The target is a DUF4890 domain-containing protein from Bacteroidales.

Target sequence: MNRIIITIAFVLAITAQYNTASAQKAQDRQAKREALAERQAKFIAKEMKMDATTSSKFMTTYLQCQKEMWSLGPKRPPQKKKEMTEEATEAAIKANFSHSHKILDIREKYYSEYRKFLSPKQIMRVYRLEKKMMDKLSTPKKGKKPSKKD

Starting minibinder: SFPGYDLLKELKDAPSPLITPDLRRRIYRALDMLDNADDGDEEALSDIETRFDNIAIEALDAAIDS

Folding the sequences together gives this model.
Amino acid sequence: MNRIIITIAFVLAITAQYNTASAQKAQDRQAKREALAERQAKFIAKEMKMDATTSSKFMTTYLQCQKEMWSLGPKRPPQKKKEMTEEATEAAIKANFSHSHKILDIREKYYSEYRKFLSPKQIMRVYRLEKKMMDKLSTPKKGKKPSKKD
Amino acid sequence: SFPGYDLLKELKDAPSPLITPDLRRRIYRALDMLDNADDGDEEALSDIETRFDNIAIEALDAAIDS
Repeated sequence: MNRIIITIAFVLAITAQYNTASAQKAQDRQAKREALAERQAKFIAKEMKMDATTSSKFMTTYLQCQKEMWSLGPKRPPQKKKEMTEEATEAAIKANFSHSHKILDIREKYYSEYRKFLSPKQIMRVYRLEKKMMDKLSTPKKGKKPSKKD
Repeated sequence: SFPGYDLLKELKDAPSPLITPDLRRRIYRALDMLDNADDGDEEALSDIETRFDNIAIEALDAAIDS
């Protein structure tokens, strides 16, 4: 067999293994994210005492919303080890504005989706329960006034 | 794209007892790894995302169970 052909085949095999390992890690993260979203949705549906039909629709819609949020990704700060020019600083500020607009767009989309089977008051309570979960992580045991952190 | 980054930034200094010393240490570690990661190092970024997800799952499970 030609030495050149063997070398090319070896490089392609390594590249394929890298892609497969990366794809498996992404699939594992996706499964964990979906399990978390399901637990959050079950908590909210239970707290709101949703009947079986409403609960099923809510859990499907909540998962779809979480998937869109994950696809958008978080804000990412500029790398700290790199000196920022004025131009790079402005671009980072504008990127943060753009990211915030996209989050709001997703929230408004899913407000409309929830309205297909929930009232505005029920949707507001969904948002309050989401905030309650986050507030338990951000505040002392009493869960009051989270403004002054250590 | 780092799902959970905003959550971990919020949690890193949170006074809640649900954020145990071990969990807080892991939050600081994961955020530090992100600060030092090269944007082109896909393997490092993937490992950091896994760390973010595991921390977020643990924290939110604790909030649900509390």

All structures and outcomes here reflect how a computational model sees the interface, and none is a laboratory measurement.

The first candidate mutates binder alanine 14 to asparagine and is expected to reduce affinity sharply. Ala14 lies in a loop, grazing target Leu137 and Ser138. The variant cannot be placed reliably on the target, suggesting that a larger side chain fits poorly here.

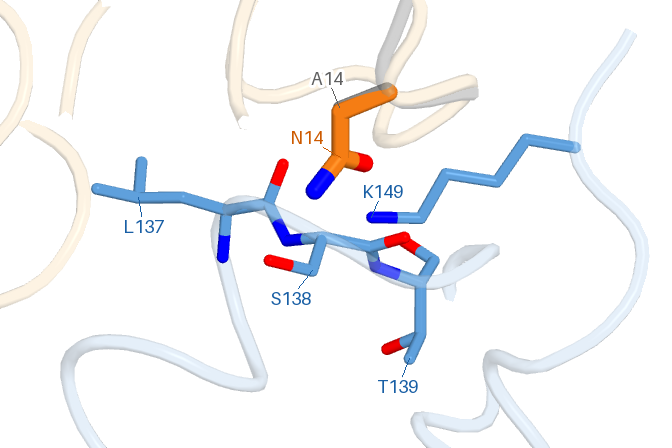
Alanine 14 to asparagine, overlaid on the earlier pose near Leu137 and Ser138, with the old side chain gray, the new one orange and target residues blue. Only one of the repeated predictions is pictured each time, with dashes for its possible hydrogen bonds; the description keeps to bonds found in a majority of the models.

Mutating phenylalanine 2 to isoleucine, leucine 45 to methionine and alanine 63 to tyrosine is also expected to reduce affinity greatly. Phe2 and Leu45 only brush target Arg76, whereas Ala63, in helix 3, nestles against target Met133, Lys136 and Leu137. No reliable complex emerges. Crowding by tyrosine is plausible, but that mutation is not tested alone.

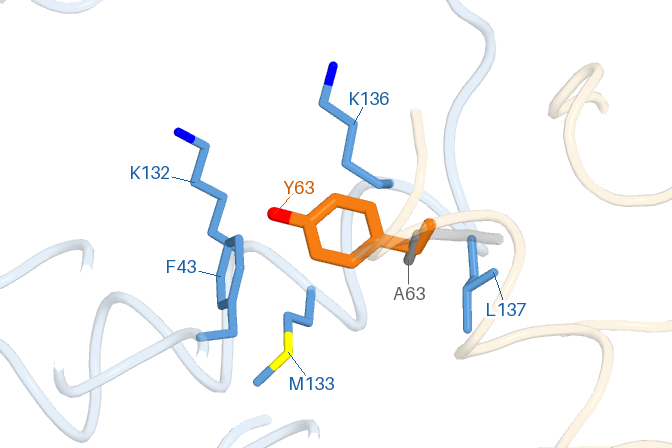
Alanine 63 to tyrosine, with target Met133, Lys136 and Leu137.

With leucine 18 to tryptophan, a large reduction in affinity is expected. This loop leucine rests against target Lys136 and Leu137. The variant has no dependable placement, perhaps because the broad ring cannot reproduce leucine's fit.

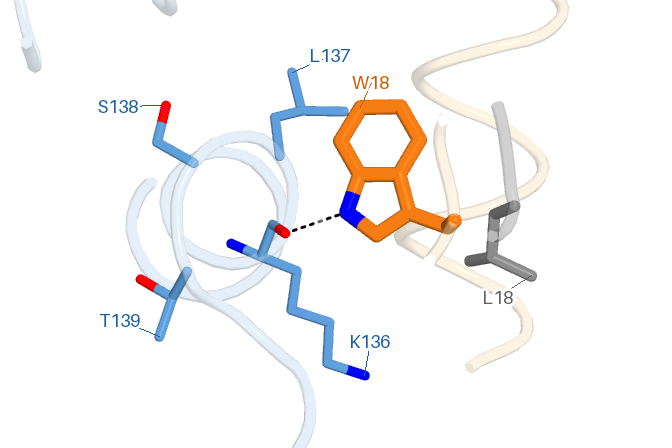
Leucine 18 to tryptophan, with target Lys136 and Leu137.

The next candidate combines serine 1 to tryptophan, aspartate 53 to leucine and isoleucine 57 to arginine, and is expected to reduce affinity. The binder shifts, and Trp1 reaches target Pro78. Leu53 lies along target Arg29, Lys32 and Arg33 but forfeits aspartate's salt bridge to Arg33. Arg57 only skims target Leu36, where isoleucine contacted both Lys32 and Leu36. Removing an acid and adding a base probably suits this positively charged helix poorly.

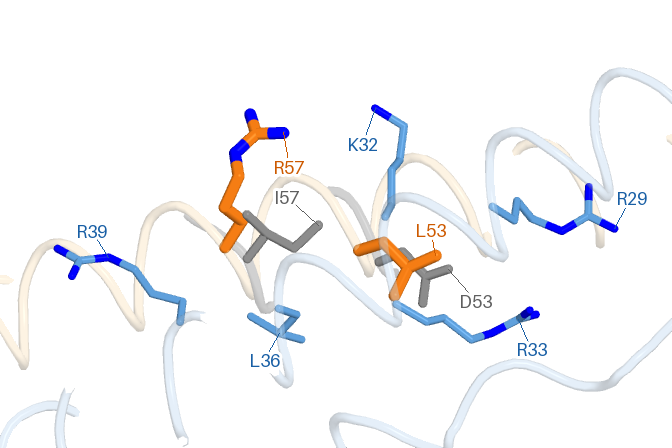
Aspartate 53 to leucine and isoleucine 57 to arginine, with target Lys32, Arg33 and Leu36.

Alanine 14 to valine is expected to reduce affinity, though less severely than asparagine. Alanine's light contact with target Leu137 and Ser138 again gives way to an uncertain placement. Since both polar and nonpolar replacements fare worse, size or loop geometry may be the constraint.

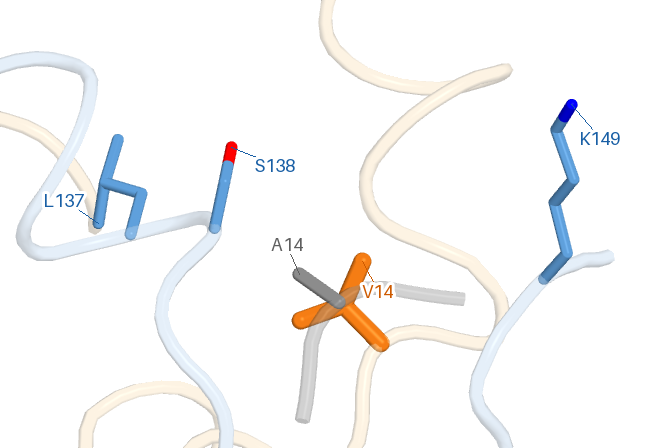
Alanine 14 to valine, with target Leu137 and Ser138.

Leucine 11 to tyrosine is expected to leave affinity about the same. This helix 1 position keeps its contact with target Leu137 and adds Ser138 as the binder shifts, apparently accommodating the ring without benefit.

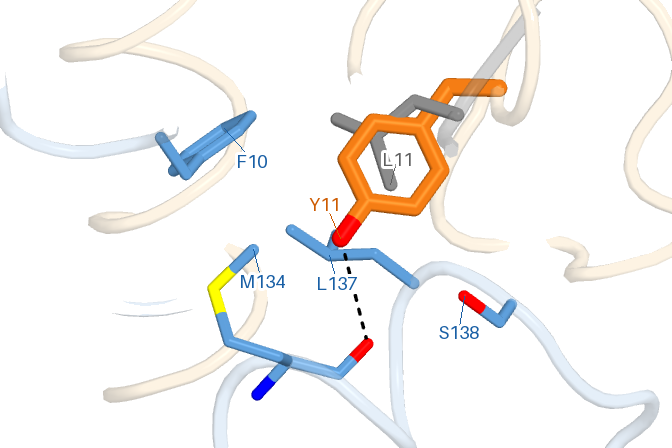
Leucine 11 to tyrosine, with target Leu137 and Ser138.

Little change in affinity is expected from aspartate 47 to glutamate. Asp47, in helix 3, has only a marginal contact with target Lys25, and glutamate has no consistent partner. Some contacts elsewhere lapse, including binder Ser46's side-chain hydrogen bond to target Arg29, at no evident cost.

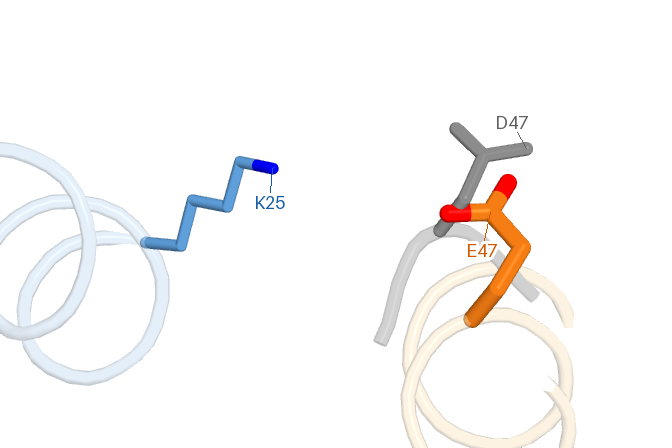
Aspartate 47 to glutamate, with target Lys25.

Leucine 60 to glutamine is expected to enhance affinity, and this candidate becomes the current lead. In helix 3, leucine contacted target Leu36 and Leu137. Glutamine keeps Leu36, exchanges Leu137 for Met134 and hydrogen-bonds to target Gln40. An amide that satisfies a polar neighbor while preserving nonpolar contact likely outweighs the packing lost by binder Asp61 and Ile64.

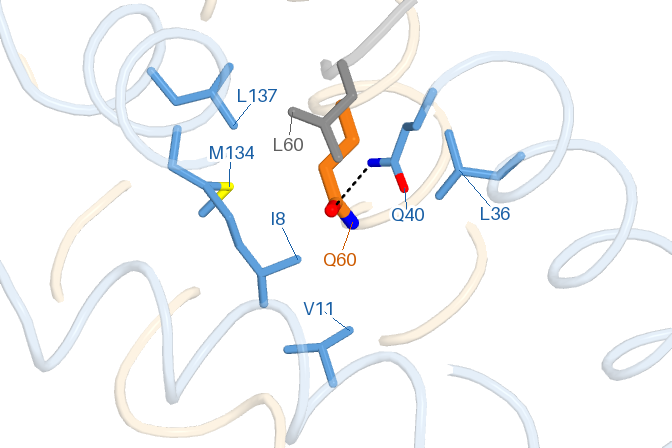
Leucine 60 to glutamine, with target Leu36, Gln40, Met134 and Leu137.

Against the current lead, phenylalanine 2 to methionine, proline 3 to leucine and leucine 18 to phenylalanine are together expected to reduce affinity substantially. The original residues meet target Pro77, Lys75 (faintly) and the Lys136–Leu137 pair, respectively. The variant's placement is unreliable. This echoes the earlier aromatic substitution at position 18, although the cause is not isolated.

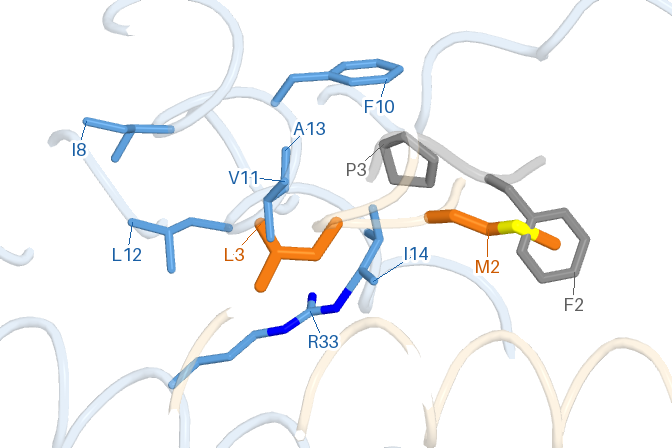
Proline 3 to leucine and phenylalanine 2 to methionine, overlaid on the earlier pose near target Phe10, Val11 and Arg33.

Leucine 18 to arginine is expected to reduce affinity steeply. Arginine retains target Lys136 but trades Leu137 for Lys141, putting a positive charge between lysines, and binder Ala63 loses its packing against Lys136. Taken with the aromatic variants, this suggests that the site needs leucine's shape as well as its nonpolar character.

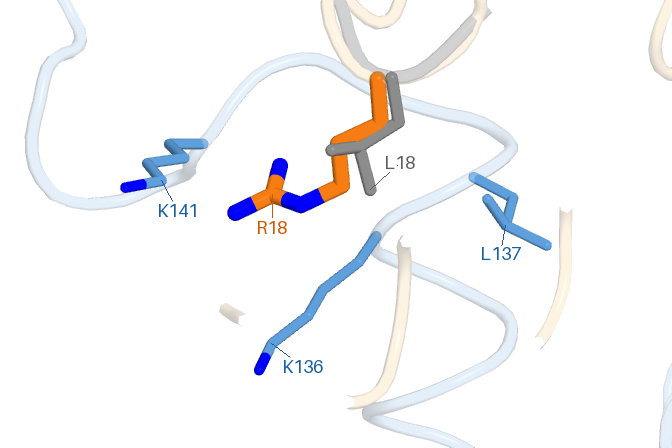
Leucine 18 to arginine, with target Lys136, Leu137 and Lys141.

A candidate with proline 3 to valine, lysine 9 to glutamine and leucine 34 to tyrosine is expected to enhance affinity greatly, and becomes the current lead. Where proline grazed target Lys75, Val3 settles against target Arg33 and Trp70. Gln9 makes no lasting contact but removes a positive charge near target Lys80. Position 34 in helix 2, previously unengaged, now lies against Lys80 and hydrogen-bonds to it through the backbone. Binder Asp6 also engages target Pro74 and Lys75. Better packing and less repulsion may both contribute, but their shares cannot be separated.

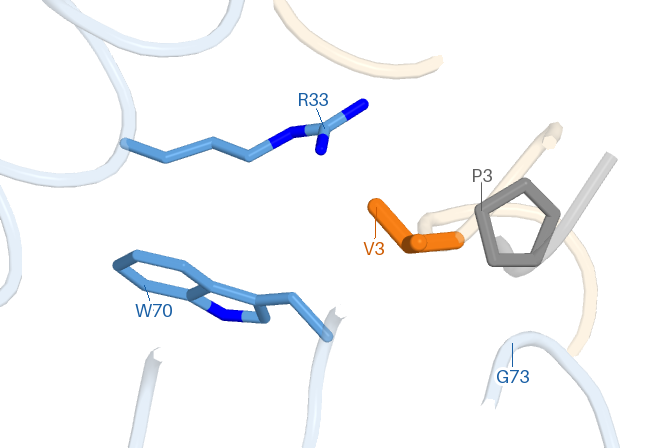
Proline 3 to valine, with the old binder overlaid on the new pose near target Arg33 and Trp70.

A large reduction in affinity is expected for leucine 7 to alanine, aspartate 53 to threonine and asparagine 54 to aspartate. Ala7 gives up a faint contact with target Met134. Thr53 stays against target Arg29 but loses the Arg33 salt bridge, while Asp54 converts a hydrogen bond with target Lys32 into a salt bridge. The binder shifts, pulling Val3 from target Arg33 and Trp70. The new charge pair apparently cannot offset these losses.

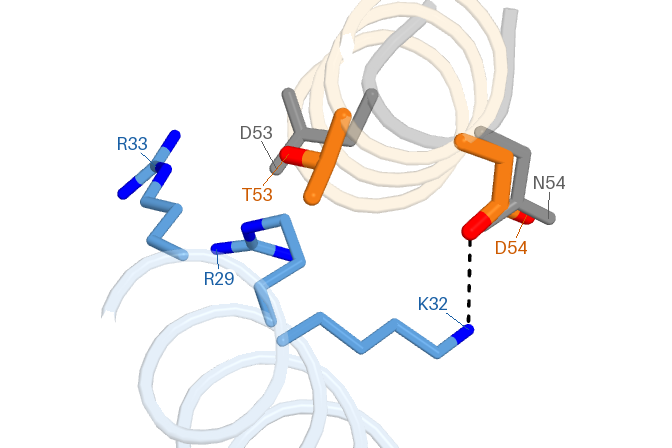
Aspartate 53 to threonine and asparagine 54 to aspartate, with target Arg29, Lys32 and Arg33.

Tyrosine 5 to tryptophan, proline 15 to valine and alanine 37 to glutamine are jointly expected to reduce affinity markedly. Tyr5 and Pro15 rest on target Pro78 and Pro140, respectively, and Ala37 brushes target Lys80. The variant yields no trustworthy complex, so the contacts cannot identify the responsible mutation.

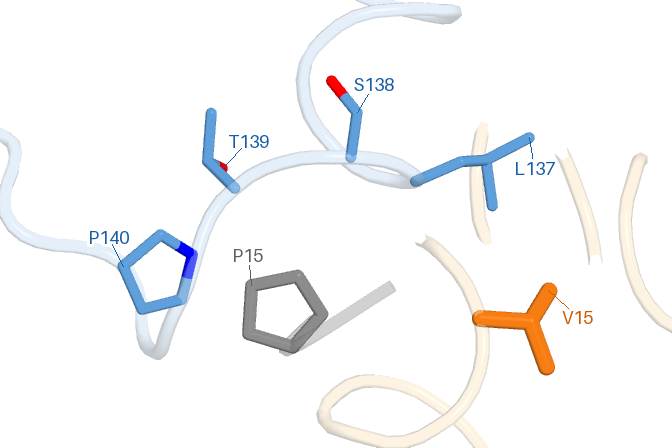
Proline 15 to valine, overlaid on the earlier pose near target Ser138, Thr139 and Pro140.

Glycine 4 to tyrosine is expected to enhance affinity, making this candidate the current lead. Glycine had no consistent contact, whereas tyrosine extends from the N-terminal loop to lie against target Arg33. Aromatic rings pair well with arginine, which may compensate for the lost contacts of binder Asn54 with target Lys32 and binder Ala59 with target Leu137.

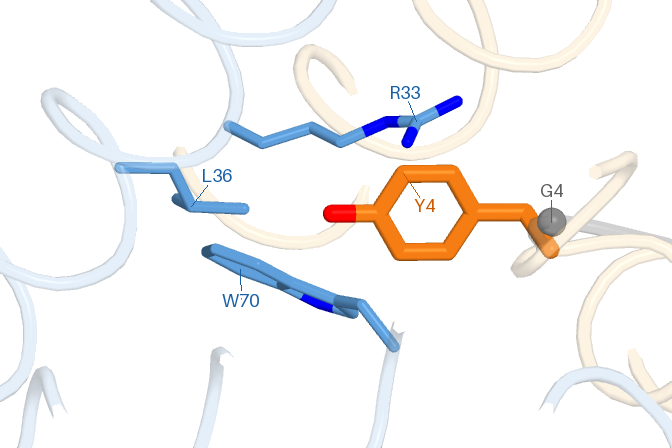
Glycine 4 to tyrosine, with target Arg33, Leu36 and Trp70.

Affinity is expected to hold roughly steady with glutamate 49 to glutamine. Salt bridges from helix 3 to target Arg29 and Arg33 give way to a hydrogen bond with Arg29, and packing against that residue persists. A neutral polar group seems sufficient here.

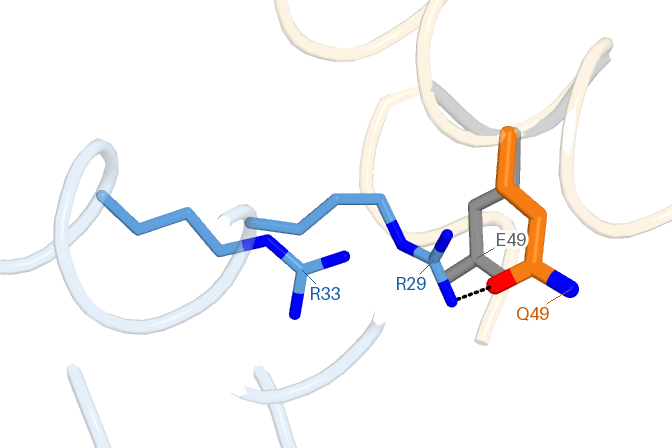
Glutamate 49 to glutamine, with target Arg29 and Arg33.

Aspartate 6 to glycine is expected to make little difference to affinity. This helix 1 position loses its contacts with target Pro74 and Lys75, including a hydrogen bond to the Lys75 backbone, and binder Asp39 loses its salt bridge to target Lys80. The contacts do not explain this tolerance.

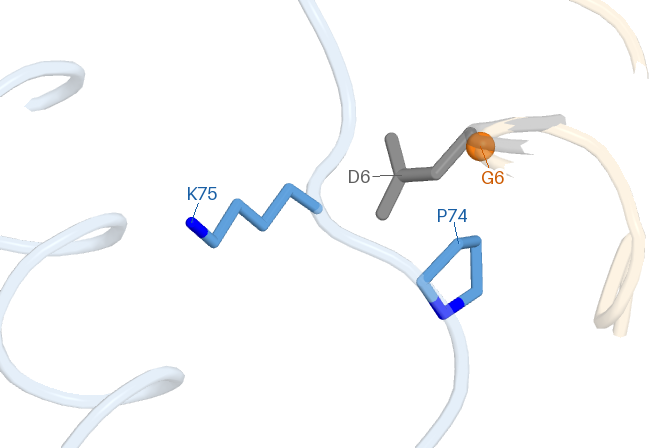
Aspartate 6 to glycine, with target Pro74 and Lys75.

For proline 15 to leucine, expected affinity is essentially unchanged. Proline spans target Ser138, Thr139 and Pro140, while leucine keeps only Pro140. Contacts gained by binder Tyr5 with target Pro77 and binder Ala59 with target Leu137 may balance the loss.

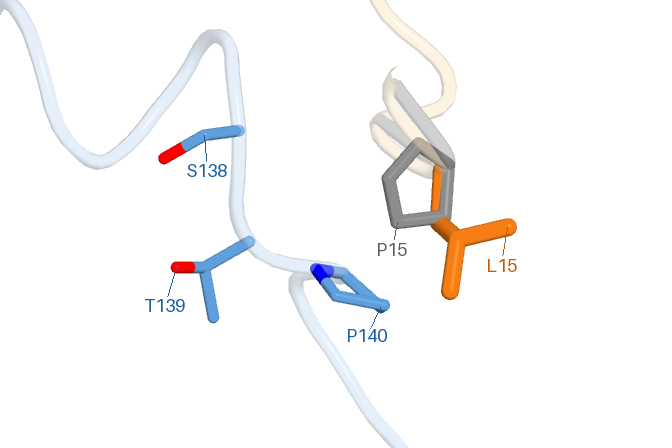
Proline 15 to leucine, with target Ser138, Thr139 and Pro140.

The best design carries proline 3 to valine, glycine 4 to tyrosine, lysine 9 to glutamine, leucine 34 to tyrosine and leucine 60 to glutamine. Its interface is confidently modelled, and it is expected to enhance affinity greatly over the starting minibinder.

Final sequence: SFVYYDLLQELKDAPSPLITPDLRRRIYRALDMYDNADDGDEEALSDIETRFDNIAIEAQDAAIDS

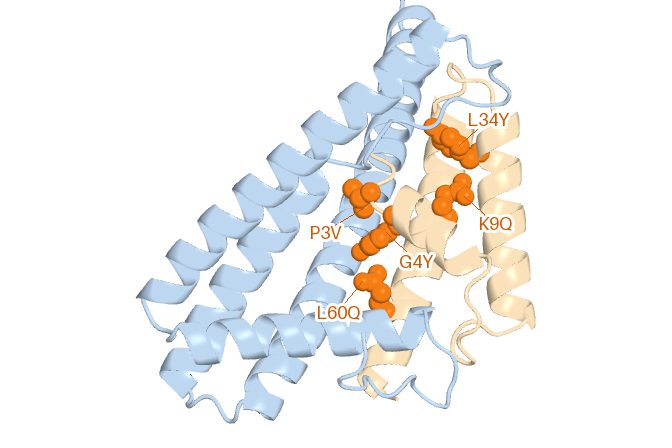
The final complex, with the target pale blue, the binder pale orange and side chains that differ from the start as orange spheres.

For this lysine- and arginine-rich target, the predictions favor acidic and polar groups along binder helix 3, interspersed with nonpolar packing. Asp53 and Asp61 pair with target Arg33 and Arg39, Ile57 and Ile64 cover target Leu36 and Phe43, and Gln60 supplies an amide for target Gln40. Near target Lys136 and Leu137, they favor leucine at binder position 18 and alanine at 14 and, less certainly, 63. An aromatic ring at position 4 suits target Arg33. Val3 beside target Trp70, with neutral Gln9 and aromatic Tyr34 near target Lys80, is supported only as a set.

Binder positions 6, 11, 15, 47 and 49 each tolerate a substitution. The predictions argue against enlarging Ala14 or replacing Leu18 and, on evidence from combined mutations, against removing the acid at 53 or adding positive charge beside the target's basic residues.